# Substitutions in a minibinder against a mycobacterial anti-sigma factor antagonist

The target was an anti-sigma factor antagonist from Mycobacteriaceae.

Target sequence: MIDVGNEDAGPAASGTVEEWFGRVVVIAVSGDLDMVTAPRLNVAIDAAIRKDPQALVVDLSAVDFLASAGMGVLIAASQRLANSTGFGVVAHGPATSRPLMLLGIDSLLDVFDTLDEALTSVTTPATRR

Starting minibinder, 91 residues: MSLREFLKEMFEEYKKLGFSEENIKELLKMDYEYGLKKGKLRKYLGDALYGAFASLYKDDEEKVKLLKSFRDFFKENIDDSEEFKEFLEED

Here is the predicted structure of the unmutated complex.
């Protein structure tokens, strides 16, 4: 019948949560990431970048729909952080990793199935450029 | 310009950028279903590809202008979701 939501007295709406794992910032996104909500992610990324992280990971594991506007924010973040700050995206399944793969931007963005994989990768220097 | 002619022109432009018609169609199907769920098909489908591609080509004014024309055509011309859905399912 019902997913248990006895803590649903608070606003569990679409949003972002900033978490730190050492010097890596993770922005966990929930709900739909579309043209109405994508600006919130952009603001969260801007705020996180100003804290000079070693790397930034956007975790889409709780995202139910990833629209073009959301992908646009991810692309812009990757371009902004290129060669200065590690960047990765956690996406798994048809709502998130599939649209990224359809655009072939998974080679432009480092996309990982899990947060642990992303954290490991963005803290490992790449030397093959 | 008819919807079919517009879509073929749009797919050819995305193909020139390296994006297959099949993949663009699947993406549009996802946004079509989402737009129906939100009750605002024109709005959501009109912006279906715009955000990602505008970011990819932000410094190319001619491409951004073209992408805006695609968005605007969708917003003005997608009133019958069944016609669009049928086109997306054709090979």
């Amino acid at each position: 019948m019902i997913d248990v939501g006895n803590e649903d007295a608070g606003p569990a709406a679409s949003g972002t949560v900033e978490e730190w794992f050492g010097r890596v910032v993770v922005i966990a996104v929930s709900g739909d990431l579309d043209m109405v909500t994508a600006p919130r992610l952009n603001v969260a990324i801007d705020a996180a970048i100003r804290k000079d992280p070693q790397a930034l990971v956007v975790d889409l594991s709780a995202v139910d729909f990833l629209a073009s506007a959301g992908m646009g924010v991810l692309i812009a973040a990757s371009q902004r952080l290129a060669n200065s700050t590690g960047f990765g995206v956690v996406a798994h399944g048809p709502a998130t990793s599939r649209p990224l793969m359809l655009l072939g931007i998974d080679s432009l963005l480092d996309v990982f199935d899990t947060l642990d994989e992303a954290l490991t990768s963005v803290t490992t220097p790449a030397t093959r450029r | 310009m008819s919807l079919r002619e517009f879509l073929k022109e749009m797919f050819e432009e995305y193909k020139k950028l390296g994006f297959s018609e099949e993949n663009i169609k699947e993406l549009l199907k996802m946004d079509y279903e989402y737009g129906l769920k939100k009750g605002k098909l024109r709005k959501y489908l009109g912006d279906a590809l715009y955000g990602a591609f505008a970011s990819l080509y932000k410094d190319d004014e001619e491409k951004v202008k073209l992408l805006k024309s695609f968005r605007d055509f969708f917003k003005e011309n997608i009133d019958d979701s069944e016609e669009f859905k049928e086109f997306l399912e054709e090979d």

The target's site combined loops bearing the acidic D32 and D34 and the nonpolar M35 and F65 with a helical surface that included S68, G72, I75, P99, L102 and L103. All structures and binding outcomes described here were computed by a predictive model, and none was measured. Each trial was made on the running best and compared with it.

## Trial 1: Y34->L and K58->V

In this binder, Y34->L with K58->V was predicted to reduce binding greatly. In binder helix 2, Y34 had hydrogen-bonded to target D32 and rested against F65. Leucine touched the target's F65 and D34 but had no polar group to offer D32. Valine in place of the loop residue K58 likewise gave up a hydrogen bond to target Q79. Either loss could have contributed, and the starting design remained the running best.

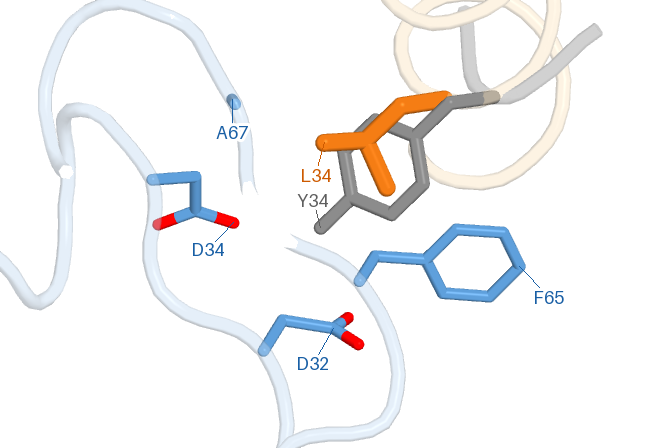
Y34->L near target D32, D34, F65 and A67, with the old side chain gray, the new one orange and target residues blue. The close-ups each come from a single predicted structure, whose polar contacts are dashed; only those that persist from model to model count as bonds in the text.

## Trial 2: F11->M and S55->V

With F11->M and S55->V made, binding was expected to be better. Binder position 11, in helix 1, had no lasting target contact before or after. In helix 4, S55 had hydrogen-bonded to target G72 and Q79. Valine lost those bonds but kept the packing against target G72 and I75 and added A76. Covering more of this helix may have helped, although neither substitution was tested alone. Both were carried forward.

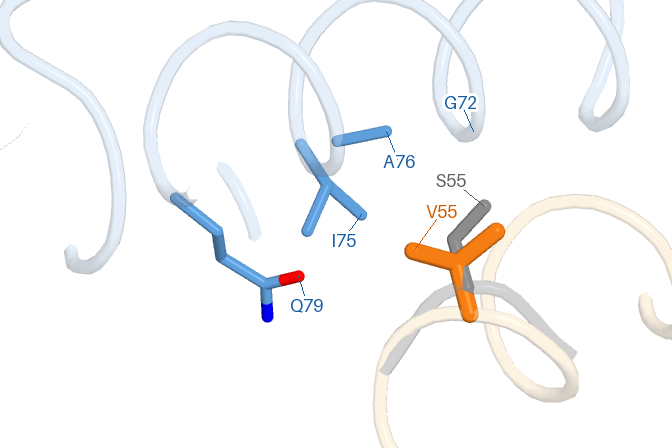
S55->V beside target G72, I75, A76 and Q79.

## Trial 3: D31->S

D31->S was neutral for predicted binding. The helix 2 aspartate had only grazed target F65 and A67, and serine made no persistent contact, so there was apparently little to lose. The running best was unchanged.

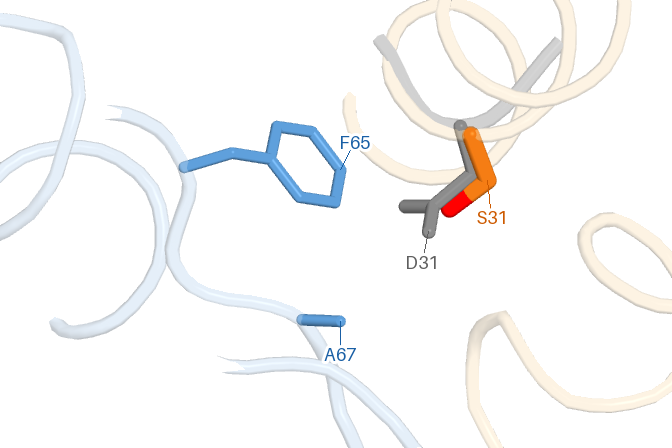
D31->S near target F65 and A67.

## Trial 4: Y34->R

Y34->R boosted predicted binding and was carried forward. Tyrosine had hydrogen-bonded to target D32 and D34, whereas arginine formed a salt bridge with D32 and still lay against F65. Binder Y44 also gained contact with target F65, while binder L49 and L56 lost contacts with target S68 and I75, respectively. A flexible side chain with a polar tip plausibly suited this spot, where an acid sat beside an aromatic ring.

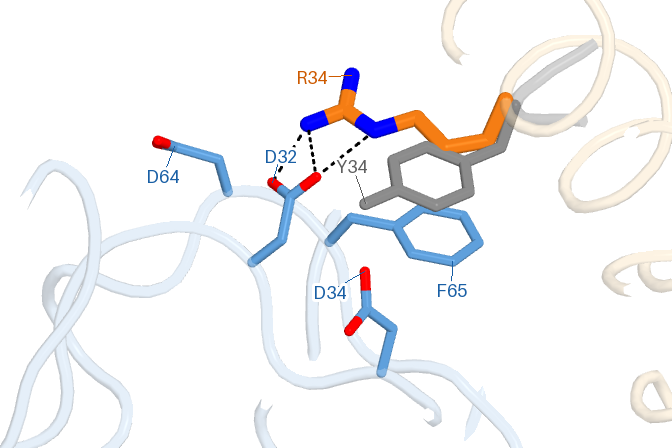
Y34->R with target D32, D34, D64 and F65.

## Trial 5: D47->M and Y50->W

With D47->M and Y50->W, modelled binding was poorer, and the pair was dropped. Methionine in binder helix 3 kept the aspartate's contact with target M35 and added a hydrogen bond from its backbone to target S68. In helix 4, tryptophan only brushed that serine, as tyrosine had. These contacts did not explain the decline.

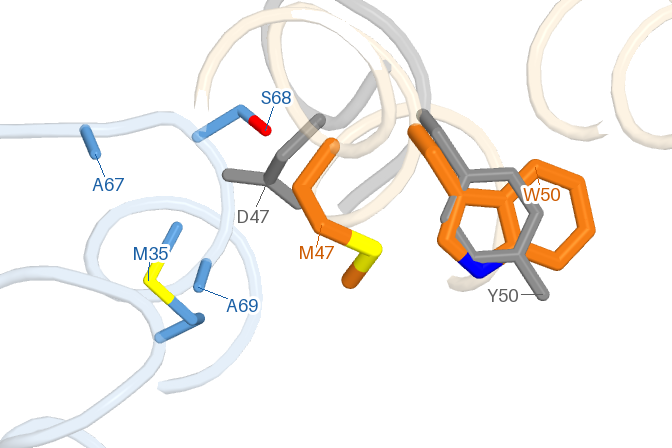
D47->M and Y50->W near target M35, A67, S68 and A69.

## Trial 6: K43->F

K43->F was computed to be neutral for binding and was not kept. Both side chains leaned from helix 3 onto target M35, suggesting that a ring offered no more there than lysine's carbon chain. Nearby, binder D47 gained a hydrogen bond to the backbone of target S68, while binder Y44 and L49 lost packing contacts.

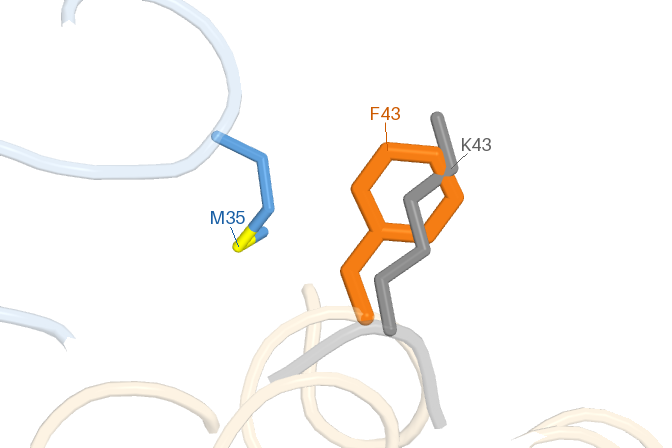
K43->F beside target M35.

## Trial 7: E26->R, Y44->H and Y50->Q

Together, E26->R, Y44->H and Y50->Q sharply reduced predicted binding and were discarded. The variant could not be placed reliably on the target, so its contacts were unknown. Previously, binder E26 had formed a salt bridge with target R98, and binder Y44 had hydrogen-bonded to target D34 while nestling against M35 and F65. Binder Y50 had hardly met the target. The smaller histidine may have failed to bridge the two loops, or arginine may have repelled target R98, but the effects could not be separated.

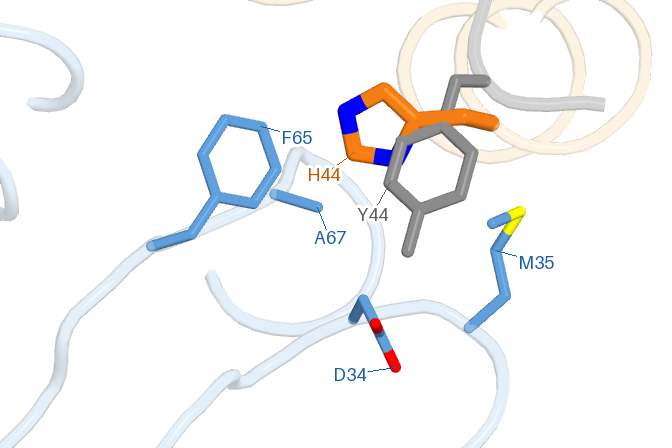
Y44->H, with the variant laid onto the earlier design's pose, near target D34, M35, F65 and A67.

## Trial 8: D91->N

After D91->N, binding was expected to be poorer. The substitution removed a negative charge from the binder's last residue, which had no stable target contact in either form. Several contacts shifted elsewhere, but none clearly accounted for the result. Aspartate was retained.

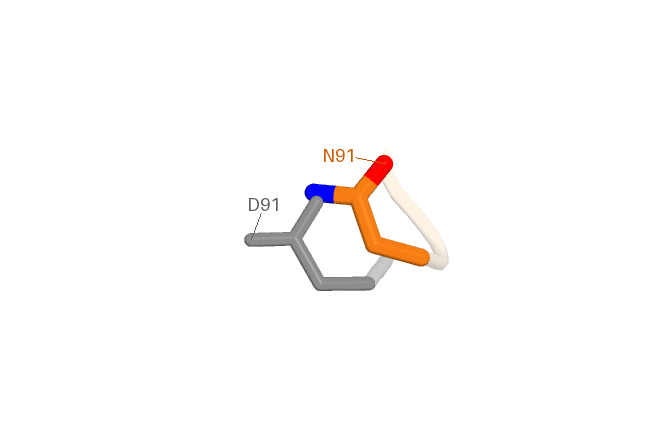
D91->N, with no target residue close enough to be drawn.

## Trial 9: L27->A

L27->A was neutral for modelled binding and was not adopted. From helix 2, leucine had touched target P99, L102 and L103, and alanine still reached the latter two. Binder L49 regained a backbone hydrogen bond to target S68. Leucine's extra carbons apparently contributed little on this nonpolar patch.

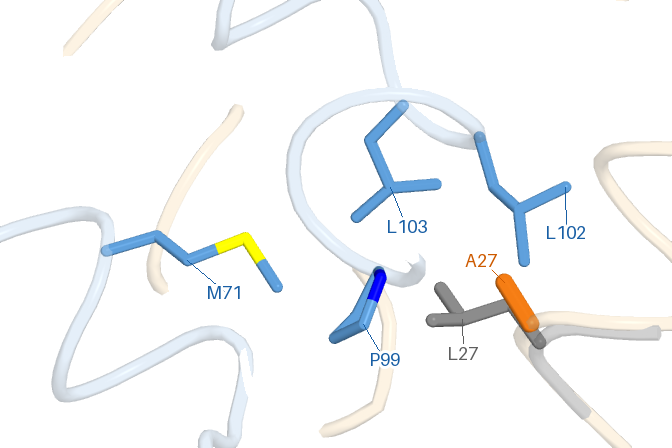
L27->A facing target M71, P99, L102 and L103.

## Trial 10: R34->Q

In this binder, R34->Q did not appreciably alter predicted binding. Glutamine replaced the salt bridge to target D32 with a hydrogen bond and stayed against F65. This suggested that a flexible hydrogen-bond donor was enough, even without a positive charge. The running best kept arginine.

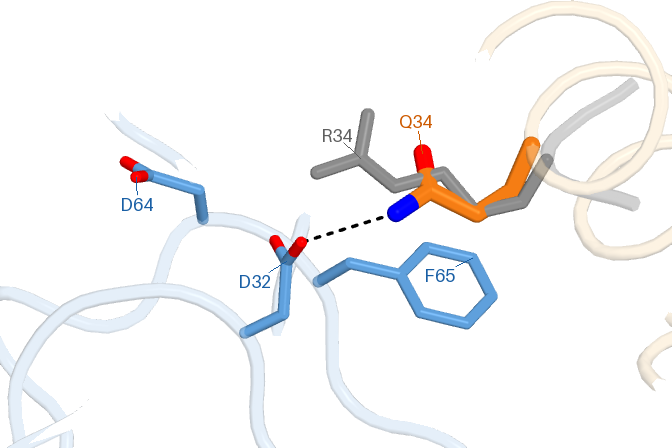
R34->Q with target D32, D64 and F65.

## Trial 11: L27->F, D31->T and K43->E

With L27->F, D31->T and K43->E, predicted binding was better, and all three were carried forward. Phenylalanine kept the contacts with target P99, L102 and L103 and extended to S68 and M71. Threonine settled against target F65, which aspartate had only skimmed, while glutamate largely withdrew from target M35. Binder D47 and A52 also gained contacts with target S68 and M71, respectively. Fuller packing by helix 2 was a plausible cause, although no single substitution could be credited.

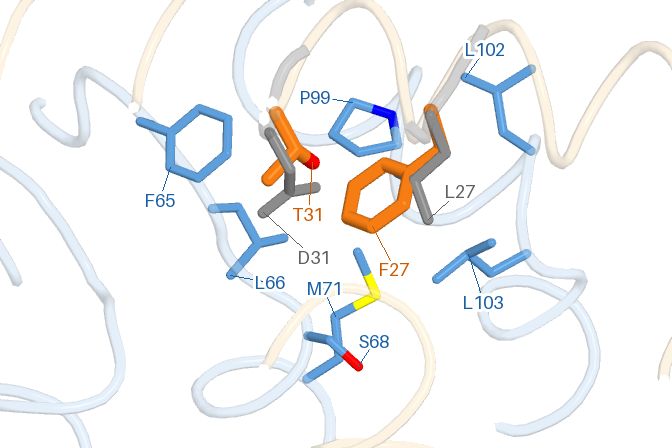
L27->F and D31->T among target F65, S68, M71, P99, L102 and L103.

## Trial 12: N23->D

N23->D was predicted to be neutral for binding and was left out. The two similarly shaped side chains both rested on target L102 from helix 2, a contact that seemed indifferent to charge.

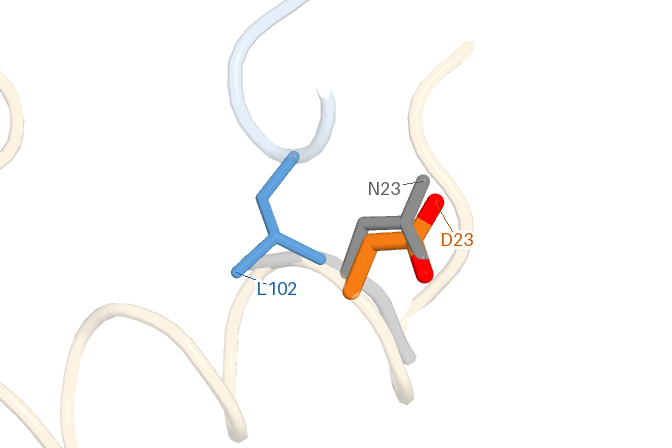
N23->D beside target L102.

## Trial 13: F19->Y, L49->A and V55->E

Combining F19->Y, L49->A and V55->E left computed binding about the same, and none was kept. In the binder's loops, tyrosine preserved F19's contact with target L103, while alanine lost L49's marginal one. Glutamate covered target G72, I75 and A76 as valine had, presumably with the carbons below its charged tip. Packing may therefore have mattered more than overall hydrophobicity at binder position 55, though opposing effects could have cancelled.

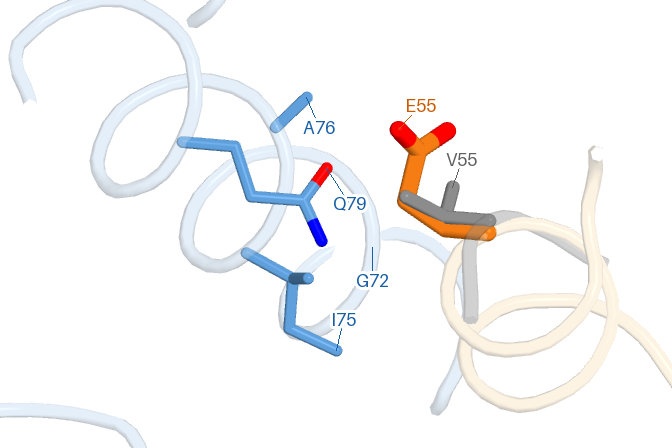
V55->E beside target G72, I75, A76 and Q79.

## Trial 14: K38->F and E43->Q

With K38->F and E43->Q, binding was expected to be comparable, so the running best stood. Phenylalanine in helix 2 gave up lysine's salt bridge to target D32, and glutamine stayed at the fringe of target M35. The bridge appeared dispensable, perhaps because binder R34 already paired with the same acid.

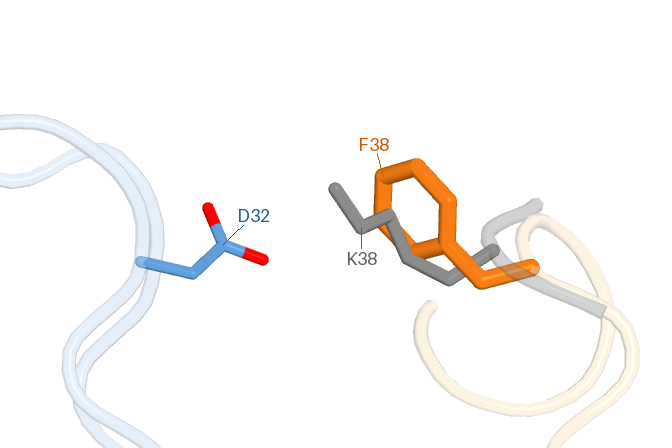
K38->F near target D32.

## Trial 15: E26->T

E26->T was neutral for predicted binding and was not retained. Threonine in helix 2 maintained contact with target L102 but lost the salt bridge to target R98. That ion pair apparently added little, as is common when water competes for the charges.

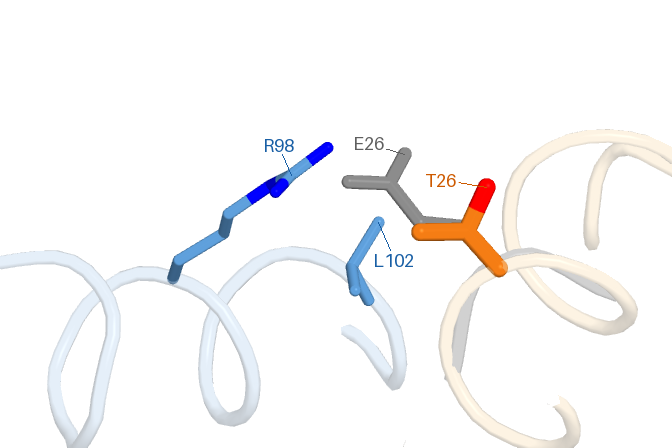
E26->T with target R98 and L102.

## Trial 16: K38->P and D47->W

K38->P with D47->W greatly reduced modelled binding, and both were rejected. Proline lost the salt bridge to target D32, but that loss had been tolerated in trial 14, so distortion of binder helix 2 was a likelier concern. Tryptophan still touched target M35 but lost aspartate's packing against target S68 and A69 and its hydrogen bonds to their backbone. Binder Y44 also parted from target M35. Either substitution, or both, could have been responsible.

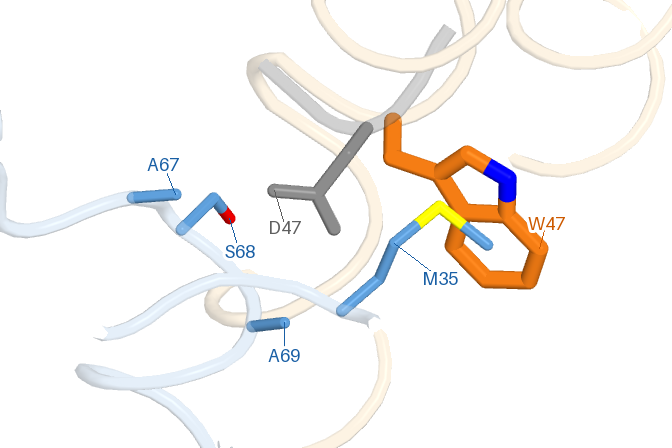
D47->W near target M35, A67, S68 and A69.

## The final design and what the target wants

The overall best came from trial 11 and carried F11->M, L27->F, D31->T, Y34->R, K43->E and S55->V. It was predicted to bind far better than the start, with a confidently modelled interface.

Final sequence: MSLREFLKEMMEEYKKLGFSEENIKEFLKMTYERGLKKGKLREYLGDALYGAFAVLYKDDEEKVKLLKSFRDFFKENIDDSEEFKEFLEED

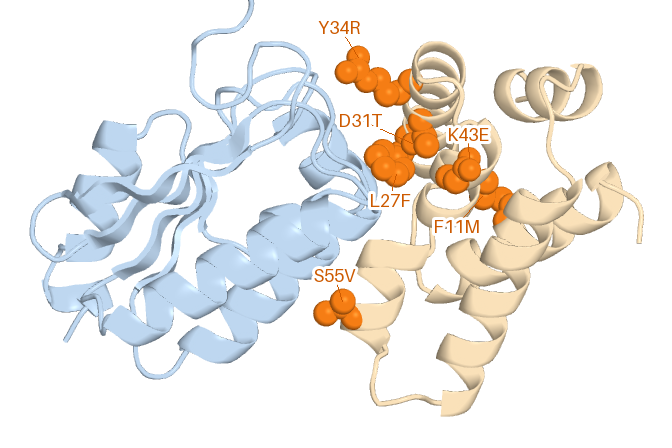
The final complex, with the target pale blue, the binder pale orange and side chains that differ from the start as orange spheres.

At the target's loops, the predictions favored a flexible hydrogen-bond donor, arginine or glutamine, at binder position 34 to reach target D32 and lie against F65. Alongside it, the best design had threonine at binder position 31 and tyrosine at 44. On the helical surface, the favored combinations placed an aromatic ring at binder position 27, spanning target M71 and the patch around L103, and a side chain at 55 that covered target G72, I75 and A76. Between these regions, binder D47 and the backbone of A48, G51 and A52 held target S68 through hydrogen bonds.

The predictions tolerated losing the salt bridge from binder E26 or K38. They disfavored D91->N, for unclear reasons, and combinations that removed the polar groups at binder positions 34 and 58, put a large nonpolar residue at 47, introduced proline at 38, or replaced Y44 while reversing the charge at 26. Those combinations did not establish the cost of any one substitution.